# Side-chain replacements in a minibinder designed against LigB

The starting design was a helical minibinder of 63 residues that rested against its target mainly through its third helix. The target was the SPBc2 prophage-derived DNA ligase-like protein LigB from Paenibacillaceae, and the sequence used may represent one domain of it. All structures and binding effects described here were computed, and none was measured.

Target sequence: MFIAPMLLEKREEPFDDDRYVFEPKIDGHRLVISLSGGRLNMYTRHGNEVTRQYPELHDVPTRSDIVLDGEVACVNSVTGAIEFESVMERFKLAKEARITEAARTRPVHFFAFDVLSVAGRDVRNLPLTERKAILNESITNNPYFSRVLSVEGTGRSLFDVVQARRLEGIVAKRKDSAYVSRRSAAWLKVINYEYADVYIAGWRKEEFGWLAQDESGRGVGIVELAVPVAHRKAFYSVARALVTGEDRAFVYVEPRVKVRVRFRNWTSGGRLRTPEFVKFIV

Starting binder sequence: MEDKEDDIVEKKVEKIVSNKKKSDNPDEVIKELYKLLKKVPKKNWFLLIKIEALIKEFKKKKK

Structure prediction before any mutation:
């Protein structure tokens, strides 16, 4: 049975607070694993069943029925790096033969950070620290499963290490929090952003989005997040004079308006991953 | 192969944290944490990161 996962609120800066534990943010996709009555089901954060996508996770290292919350990710076997694009490639596979081959050649790893039920007992109303203790007693690490480790109270030092290793960020979790199937301030993410200055080369017609390009004129993505209405209006007041053409989807402009964006990382194809507007550069 | 050595290192780290919150010598704690760090395989990056963060914290306590 699908249990909707607890979702994070954003916090801009790392912090220290003894009421929290802090964990590295794993760069993959959310996975809820349910083992009940010998039946295994795995779900995305939206409740889509993906059990067949990850056959290497079908032998859950547990003695009892359990519902686990965690992140599935790909770890580079040479470098140890977490590769977001690799897990998304695994997620997209449709044909069983390709899934089976990929499970052997590019296995995923499940990083468990919470338990919602064990041996038929719902444990969601217990404090996080008690759920973590139950998790540690309920599953063992193996080549495909690990329990997430946390540090108590010292989010700044953890963030410094995460930043030095170019990882996604950290998650701060209230020690006394119950598990709730919604976004909650009891779980806070702090993102390790990269920054770049890019030029606006046009806008999308159907819904808000600015086409971004680098200084060489290469397209690097669409900036559609964190742009206040006032800033959108300011751009359009200038952009009309810069129009060079259009098609069904986009209006194109001379790339003279420069903006600072923050984003997760450059993709392998040289594009901004999840860029957010920061400011205009004059 | 089981991850027995990683489990042993994890338990030692937790014992260091528990005992050294009463902290009498940060330099000895840091030295012990560096010894443990060398035993952790690269694929166990959670444990690496946790030990590194603890080392950073105990270095702050020296000042």
């Amino acid at each position: 049975m699908f249990i909707a996962p607890m979702l994070l609120e954003k916090r801009e800066e790392p912090f220290d607070d003894d009421r929290y534990v802090f964990e590295p943010k794993i760069d993959g996709h959310r996975l809820v694993i349910s083992l009940s009555g010998g039946r295994l089901n795995m779900y995305t954060r939206h409740g889509n069943e993906v059990t067949r996508q990850y056959p290497e996770l079908h032998d859950v290292p547990t003695r009892s029925d359990i519902v686990l919350d965690g992140e599935v990710a790909c770890v580079n076997s040479v470098t140890g790096a977490i590769e977001f694009e690799s897990v998304m490639e695994r997620f997209k596979l449709a044909k069983e033969a390709r899934i089976t081959e990929a499970a052997r050649t590019r296995p995923v790893h499940f990083f468990a950070f919470d338990v919602l039920s064990v041996a038929g007992r719902d444990v969601r109303n217990l404090p996080l620290t008690e759920r973590k203790a139950i998790l540690n007693e309920s599953i063992t690490n193996n080549p495909y499963f690990s329990r997430v480790l946390s540090v108590e109270g010292t989010g700044r030092s953890l963030f410094d290490v995460v930043q030095a290793r170019r990882l996604e960020g950290i998650v701060a979790k209230r020690k006394d929090s119950a598990y709730v199937s919604r976004r909650s301030a009891a779980w806070l993410k702090v993102i390790n952003y990269e920054y770049a200055d890019v030029y606006i080369a046009g806008w999308r017609k159907e819904e808000f989005g600015w086409l971004a390009q680098d200084e060489s004129g290469r397209g690097v993505g669409i900036v559609e997040l964190a742009v206040p209405v006032a800033h959108r209006k300011a751009f359009y007041s200038v952009a009309r004079a810069l129009v060079t053409g259009e098609d069904r989807a986009f209006v194109y402009v001379e790339p003279r308006v420069k903006v600072r964006v923050r984003f997760r990382n450059w993709t392998s194809g040289g594009r901004l991953r999840t860029p957010e507007f920061v400011k205009f550069i004059v | 192969m089981e991850d027995k050595e990683d489990d042993i290192v994890e338990k030692k780290v937790e014992k260091i944290v528990s005992n050294k919150k009463k902290s009498d010598n940060p330099d000895e704690v840091i030295k012990e944490l560096y010894k443990l760090l060398k035993k952790v395989p690269k694929k166990n990056w959670f444990l690496l990161i946790k030990i590194e963060a603890l080392i950073k914290e105990f270095k702050k306590k020296k000042k």

At the beginning of helix 3, binder Trp45 and Phe46 lay on a hydrophobic patch that included target Pro24, Ile26 and Phe111. Binder Leu47 and Lys50, together with Glu10 from helix 1, gathered around target Leu149. The rest of helix 3 followed the target helix spanning Ser157 to Arg165, making increasingly polar contacts.

Each step made one replacement in the parent sequence, meaning the best design up to that point. The parent changed only when a replacement improved on it.

## The core and flanks of helix 3

Should the binder carry Glu52Asn, its affinity for LigB was predicted to fall. Glu52, midway along helix 3, had packed against target Val161 and formed a salt bridge with Arg165. Asparagine is shorter and neutral, so loss of the charge pair was a plausible cause. The variant could not be placed reliably on the target, and Glu52 was kept.

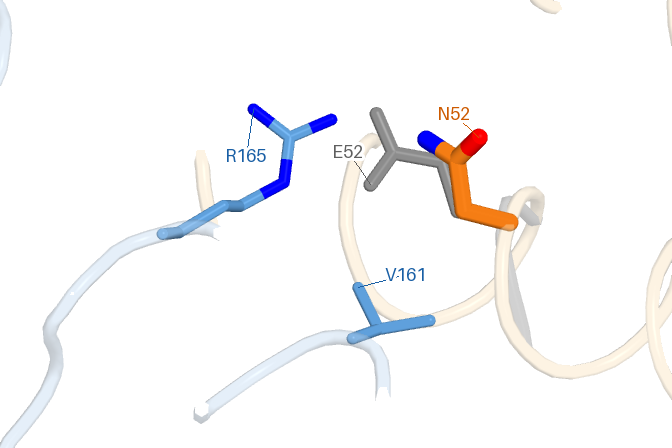
Binder Glu52Asn beside target Val161 and Arg165, with the old side chain in gray, the new one in orange and target residues in blue. In every panel, a dashed line is a polar contact in that particular model; the discussion ignores those that don't recur across predictions.

The next step, Leu47Tyr, gave what was likely a poorer binder than the parent sequence in the prediction. Leu47 had made an aliphatic contact with target Leu149 near the start of helix 3. A longer, rigid ring with a polar tip may have fitted that spot less well, although the variant's binding mode was too uncertain to show this. Leucine remained.

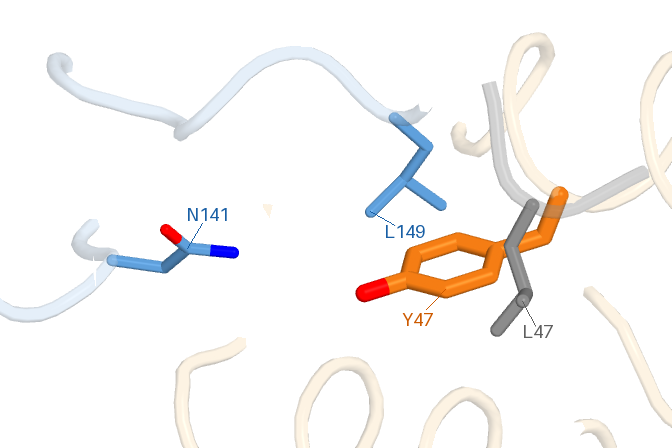
Binder Leu47Tyr with target Asn141 and Leu149.

Judged against the parent sequence, Glu52Tyr conferred greatly diminished predicted binding. Tyrosine can in principle stack against an arginine, but no dependable arrangement emerged to replace the glutamate's contacts with target Val161 and Arg165. Like asparagine, it lacked the negative charge, and its bulk may have added to the penalty. It was discarded.

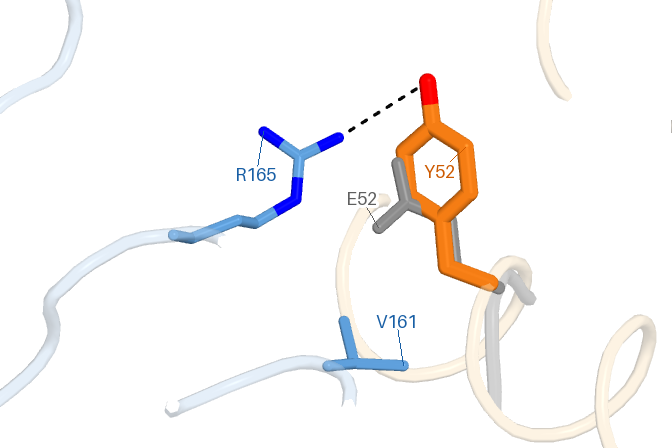
Binder Glu52Tyr with target Val161 and Arg165.

With Ile49Val in the binder, affinity was expected to rise. Ile49 had pointed from helix 3 toward target Pro24, Val161 and Arg165. Valine, smaller by one carbon, kept the latter two contacts and gave up Pro24. The smaller branched side chain may have let the helix settle more comfortably in a confined space. This variant became the parent sequence.

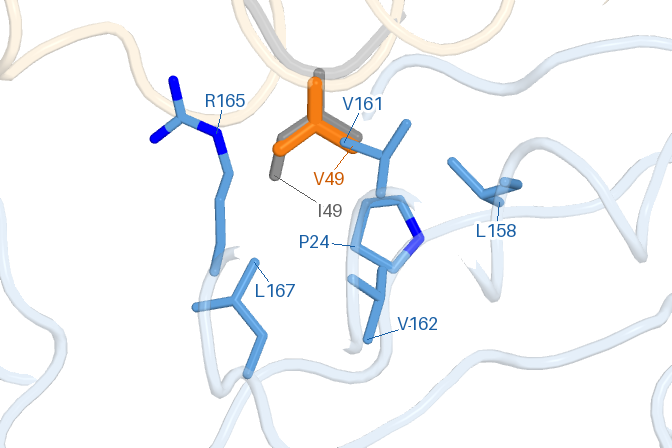
Binder Ile49Val among target Pro24, Leu158, Val161, Val162, Arg165 and Leu167.

## Helix 3 along the target helix

Glu57Ala yielded a binder computed to be about on par with the parent sequence. Glu57, late in helix 3, had packed on target Thr154 and Ser157 and hydrogen-bonded to Ser157, but it also lay near the like charge of target Asp16. Alanine removed that repulsion, still touched Thr154 and bonded to Ser157 through its backbone. Elsewhere, binder Leu54 reached target Val151, while binder Lys60 lost its bond to Ser157. These changes may have canceled out, and the parent was retained.

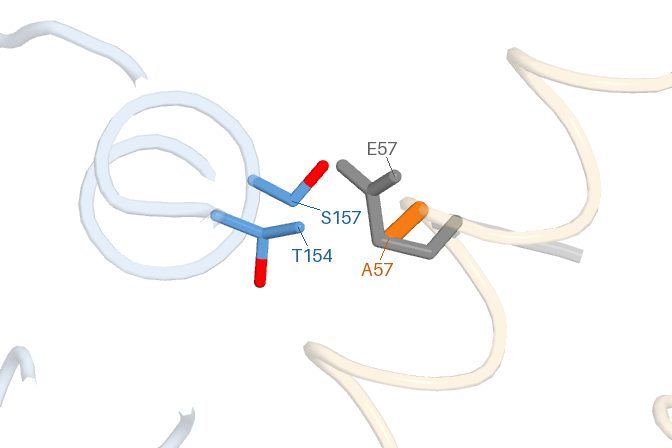
Binder Glu57Ala with target Thr154 and Ser157.

Relative to the parent sequence, Lys56Glu weakened modeled binding. In the parent, Lys56 packed on target Ser157 and Asp160 and formed a salt bridge with the latter. Glutamate only grazed Ser157 and Val161. Binder Glu57 also lost its packing on Ser157, though it moved clear of target Asp16. Reversing the charge opposite an aspartate probably turned attraction into repulsion, and the replacement was dropped.

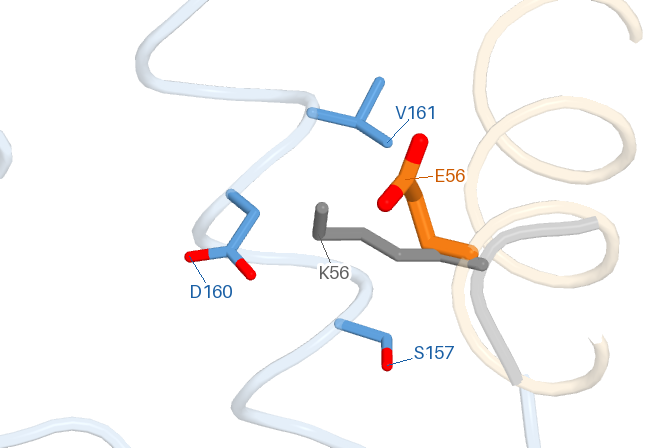
Binder Lys56Glu with target Ser157, Asp160 and Val161.

Were the binder to carry Glu52Leu, its predicted affinity would fall sharply. Leucine favors helices and might have suited target Val161, but it offered no charge to Arg165, and no trustworthy complex was obtained. Polar, aromatic and aliphatic substitutes had all fared worse here, pointing to the salt bridge as the feature that mattered. Glu52 stayed.

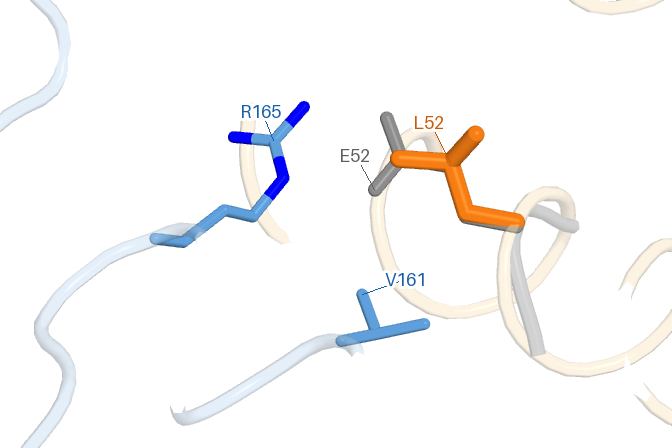
Binder Glu52Leu with target Val161 and Arg165, the variant being laid onto the earlier design's pose.

Lys56Tyr produced what was predicted to be a much poorer binder than the parent sequence. It exchanged the flexible, positive partner of target Asp160 for a bulky neutral ring, and the binder's position became uncertain. Both replacements at this site removed the salt bridge, but charge alone did not explain why tyrosine cost more than glutamate. Shape may also have mattered, and lysine was kept.

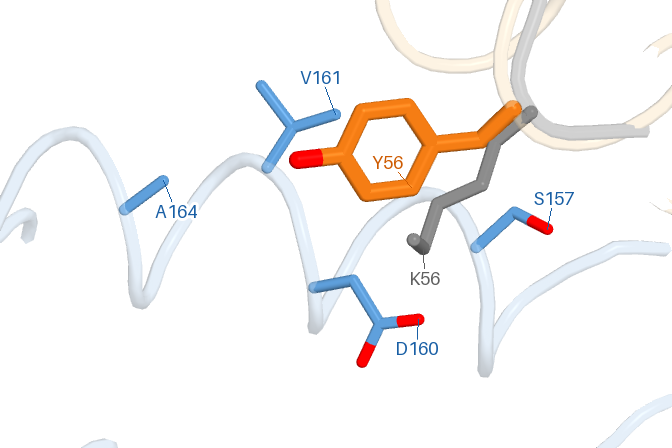
Binder Lys56Tyr with target Ser157, Asp160, Val161 and Ala164.

Set against the parent sequence, Val49Trp brought a large loss of computed binding. Valine had fitted against target Val161 and Arg165, whereas the tryptophan variant found no reliable placement. The order of valine, then isoleucine, with tryptophan far behind, suggested a space too tight to reward extra hydrophobic bulk. Val49 was retained.

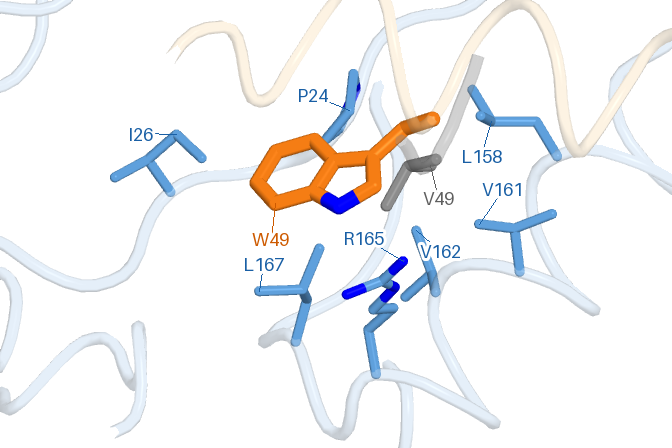
Binder Val49Trp among target Pro24, Ile26, Leu158, Val161, Val162, Arg165 and Leu167.

If the binder carried Ala53Gly, its affinity was expected to drop steeply. The methyl group of Ala53 had rested on target Leu158, one helical turn beyond Val49. Glycine removes that group and also makes a helix less stable. Either effect could have contributed, and the poorly defined complex did not distinguish them. Alanine remained.

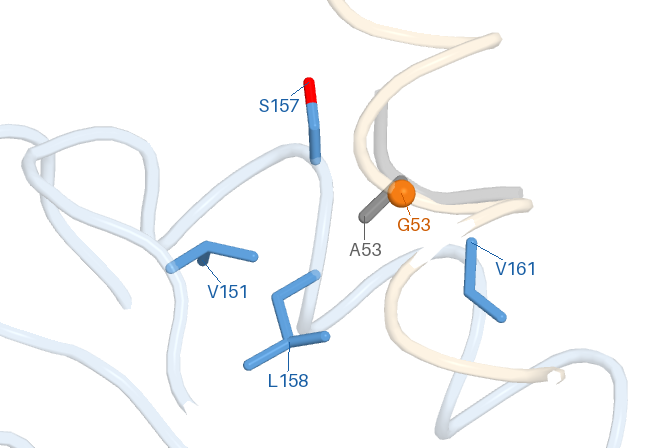
Binder Ala53Gly with target Val151, Ser157, Leu158 and Val161.

Lys60Glu made for a likely poorer binder than the parent sequence, according to the model. Lys60, near the end of helix 3, had hydrogen-bonded to target Ser157, while glutamate made no lasting contact. Binder Glu57 also lost its bond to Ser157 as it moved away from target Asp16, and binder Lys50 lost contact with target Val151. Because the Lys60 bond had disappeared without net cost in Glu57Ala, the added negative charge near an acidic surface, or the wider loosening, seemed a better explanation. The parent was unchanged.

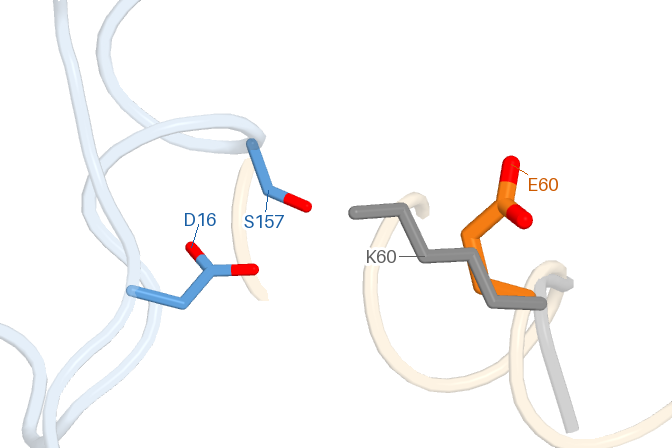
Binder Lys60Glu with target Asp16 and Ser157.

## The amino-terminal region and the surface around target Leu149

Judged against the parent sequence, Glu2Tyr conferred greatly improved predicted binding. Glu2, in the binder's amino-terminal loop, had made no persistent contact. Tyrosine packed on the target loop formed by Asn141, Asn142 and Pro143, where a flat ring could cover proline and amide surfaces. Binder Met1 also gained contacts with target Val75 and His109, binder Lys43 reached target Ser77, and binder Glu57 no longer lay near target Asp16. The ring appeared to provide an additional anchor away from helix 3, and this variant became the parent sequence.

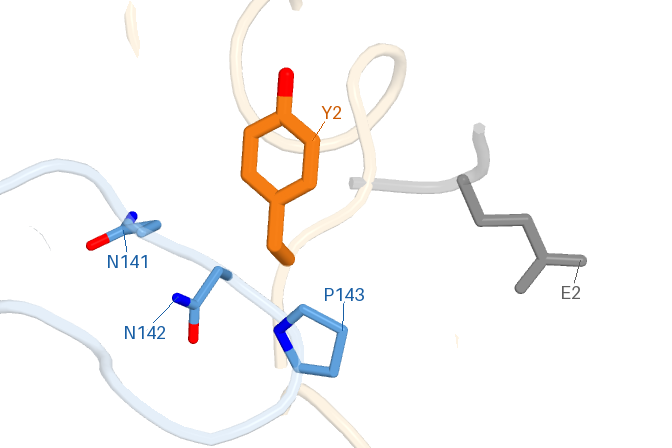
Binder Glu2Tyr with target Asn141, Asn142 and Pro143, the old binder being laid onto the new pose.

Should the binder carry Glu10Pro, its modeled affinity would decline severely. Glu10 had packed on target Leu149 from helix 1. Proline made no stable contact, and binder Lys43 lost its contact with target Ser77. Proline lacks the backbone hydrogen that a helix needs for bonding, so distortion of helix 1 may have mattered more than the lost packing. It was not carried forward.

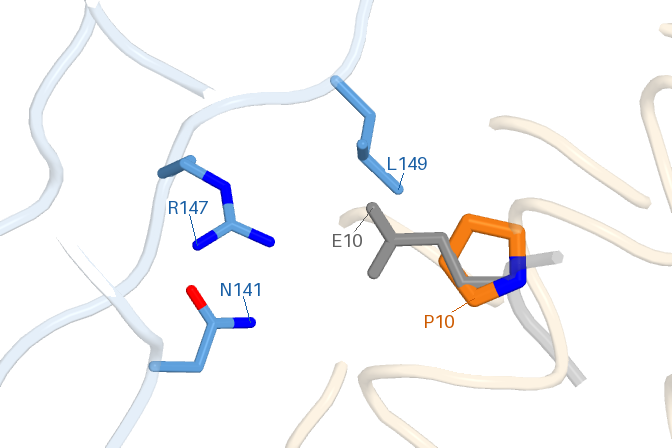
Binder Glu10Pro with target Asn141, Arg147 and Leu149.

Phe46Gln gave a binder predicted to be better than the parent sequence. In that parent, Phe46 packed from the start of helix 3 on target Phe111, Ser146 and Leu149. Glutamine packed on Val148 and Leu149 and hydrogen-bonded to the backbone of Arg147 and Leu149. Its amide could evidently satisfy main-chain groups that a phenyl ring could only cover, which may explain the gain. Binder Tyr2 also acquired contacts with target His109 and Ser146, including a hydrogen bond to the serine. The variant became the parent sequence.

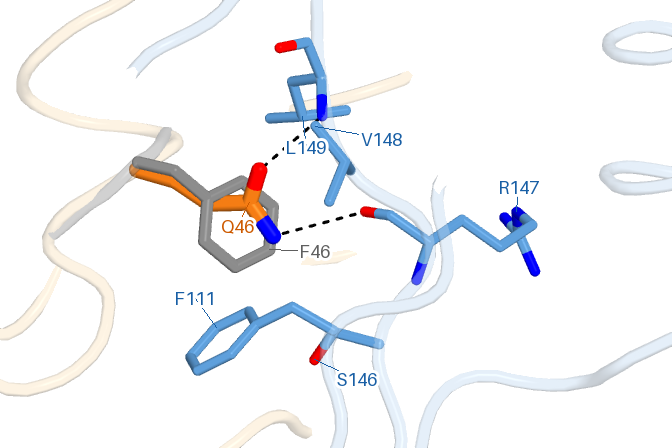
Binder Phe46Gln with target Phe111, Ser146, Arg147, Val148 and Leu149.

Compared with the parent sequence, Asp6Glu conferred essentially no change in predicted binding. Neither acidic side chain at this helix 1 position engaged the target consistently. Binder Tyr2 lost its contacts with target His109 and Ser146 without evident cost, suggesting that those particular contacts were not critical. Asp6 was kept.

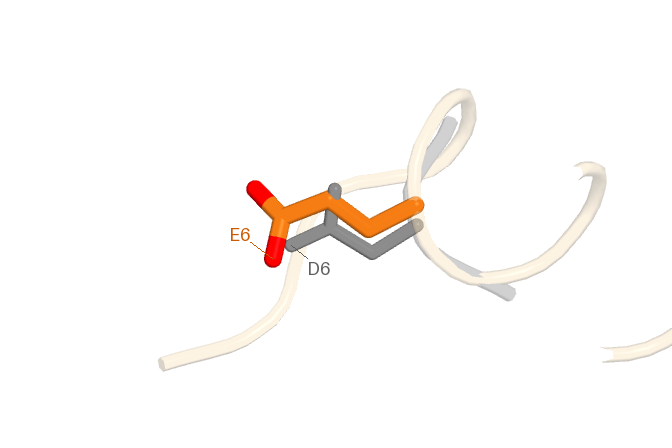
Binder Asp6Glu, with no target residue close enough to be drawn.

## The resulting interface

The best design carried Glu2Tyr, Phe46Gln and Ile49Val. It was predicted to bind far better than the starting design, and its interface was modeled with confidence.

Final binder sequence: MYDKEDDIVEKKVEKIVSNKKKSDNPDEVIKELYKLLKKVPKKNWQLLVKIEALIKEFKKKKK

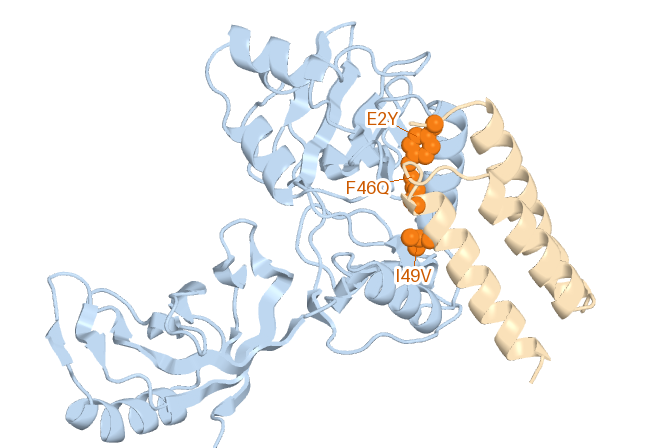
The whole final complex, with the target in pale blue, the binder in pale orange and side chains that differ from the start as orange spheres.

The predictions favored a closely fitted helix 3 with small hydrophobic side chains at its center: valine at binder position 49 against target Val161, and alanine at 53 against target Leu158. Around these, they favored complementary charges, with binder Glu52 facing target Arg165 and binder Lys56 facing target Asp160. Lysine was also preferred to glutamate at position 60, near target Ser157.

Around target Leu149, the preferred binder residues were leucine at 47 and a glutamine at 46 able to bond to the target backbone. Tyrosine at position 2, near target Asn141, gave the largest predicted gain. Binder Trp45 filled the hydrophobic patch around target Pro24, Ile26, Ile82, Phe111 and Leu167, and binder Lys50 bonded to the backbone of target Ser150, but neither was varied, so their importance was inferred from contacts alone.

Binder positions 6 and 57 tolerated the one replacement tried at each. The predictions disfavored the large aromatic rings tried at 47, 49, 52 and 56, loss of the charge at 52 or 56, a negative charge at 56 or 60, and the helix-weakening residues proline at 10 and glycine at 53.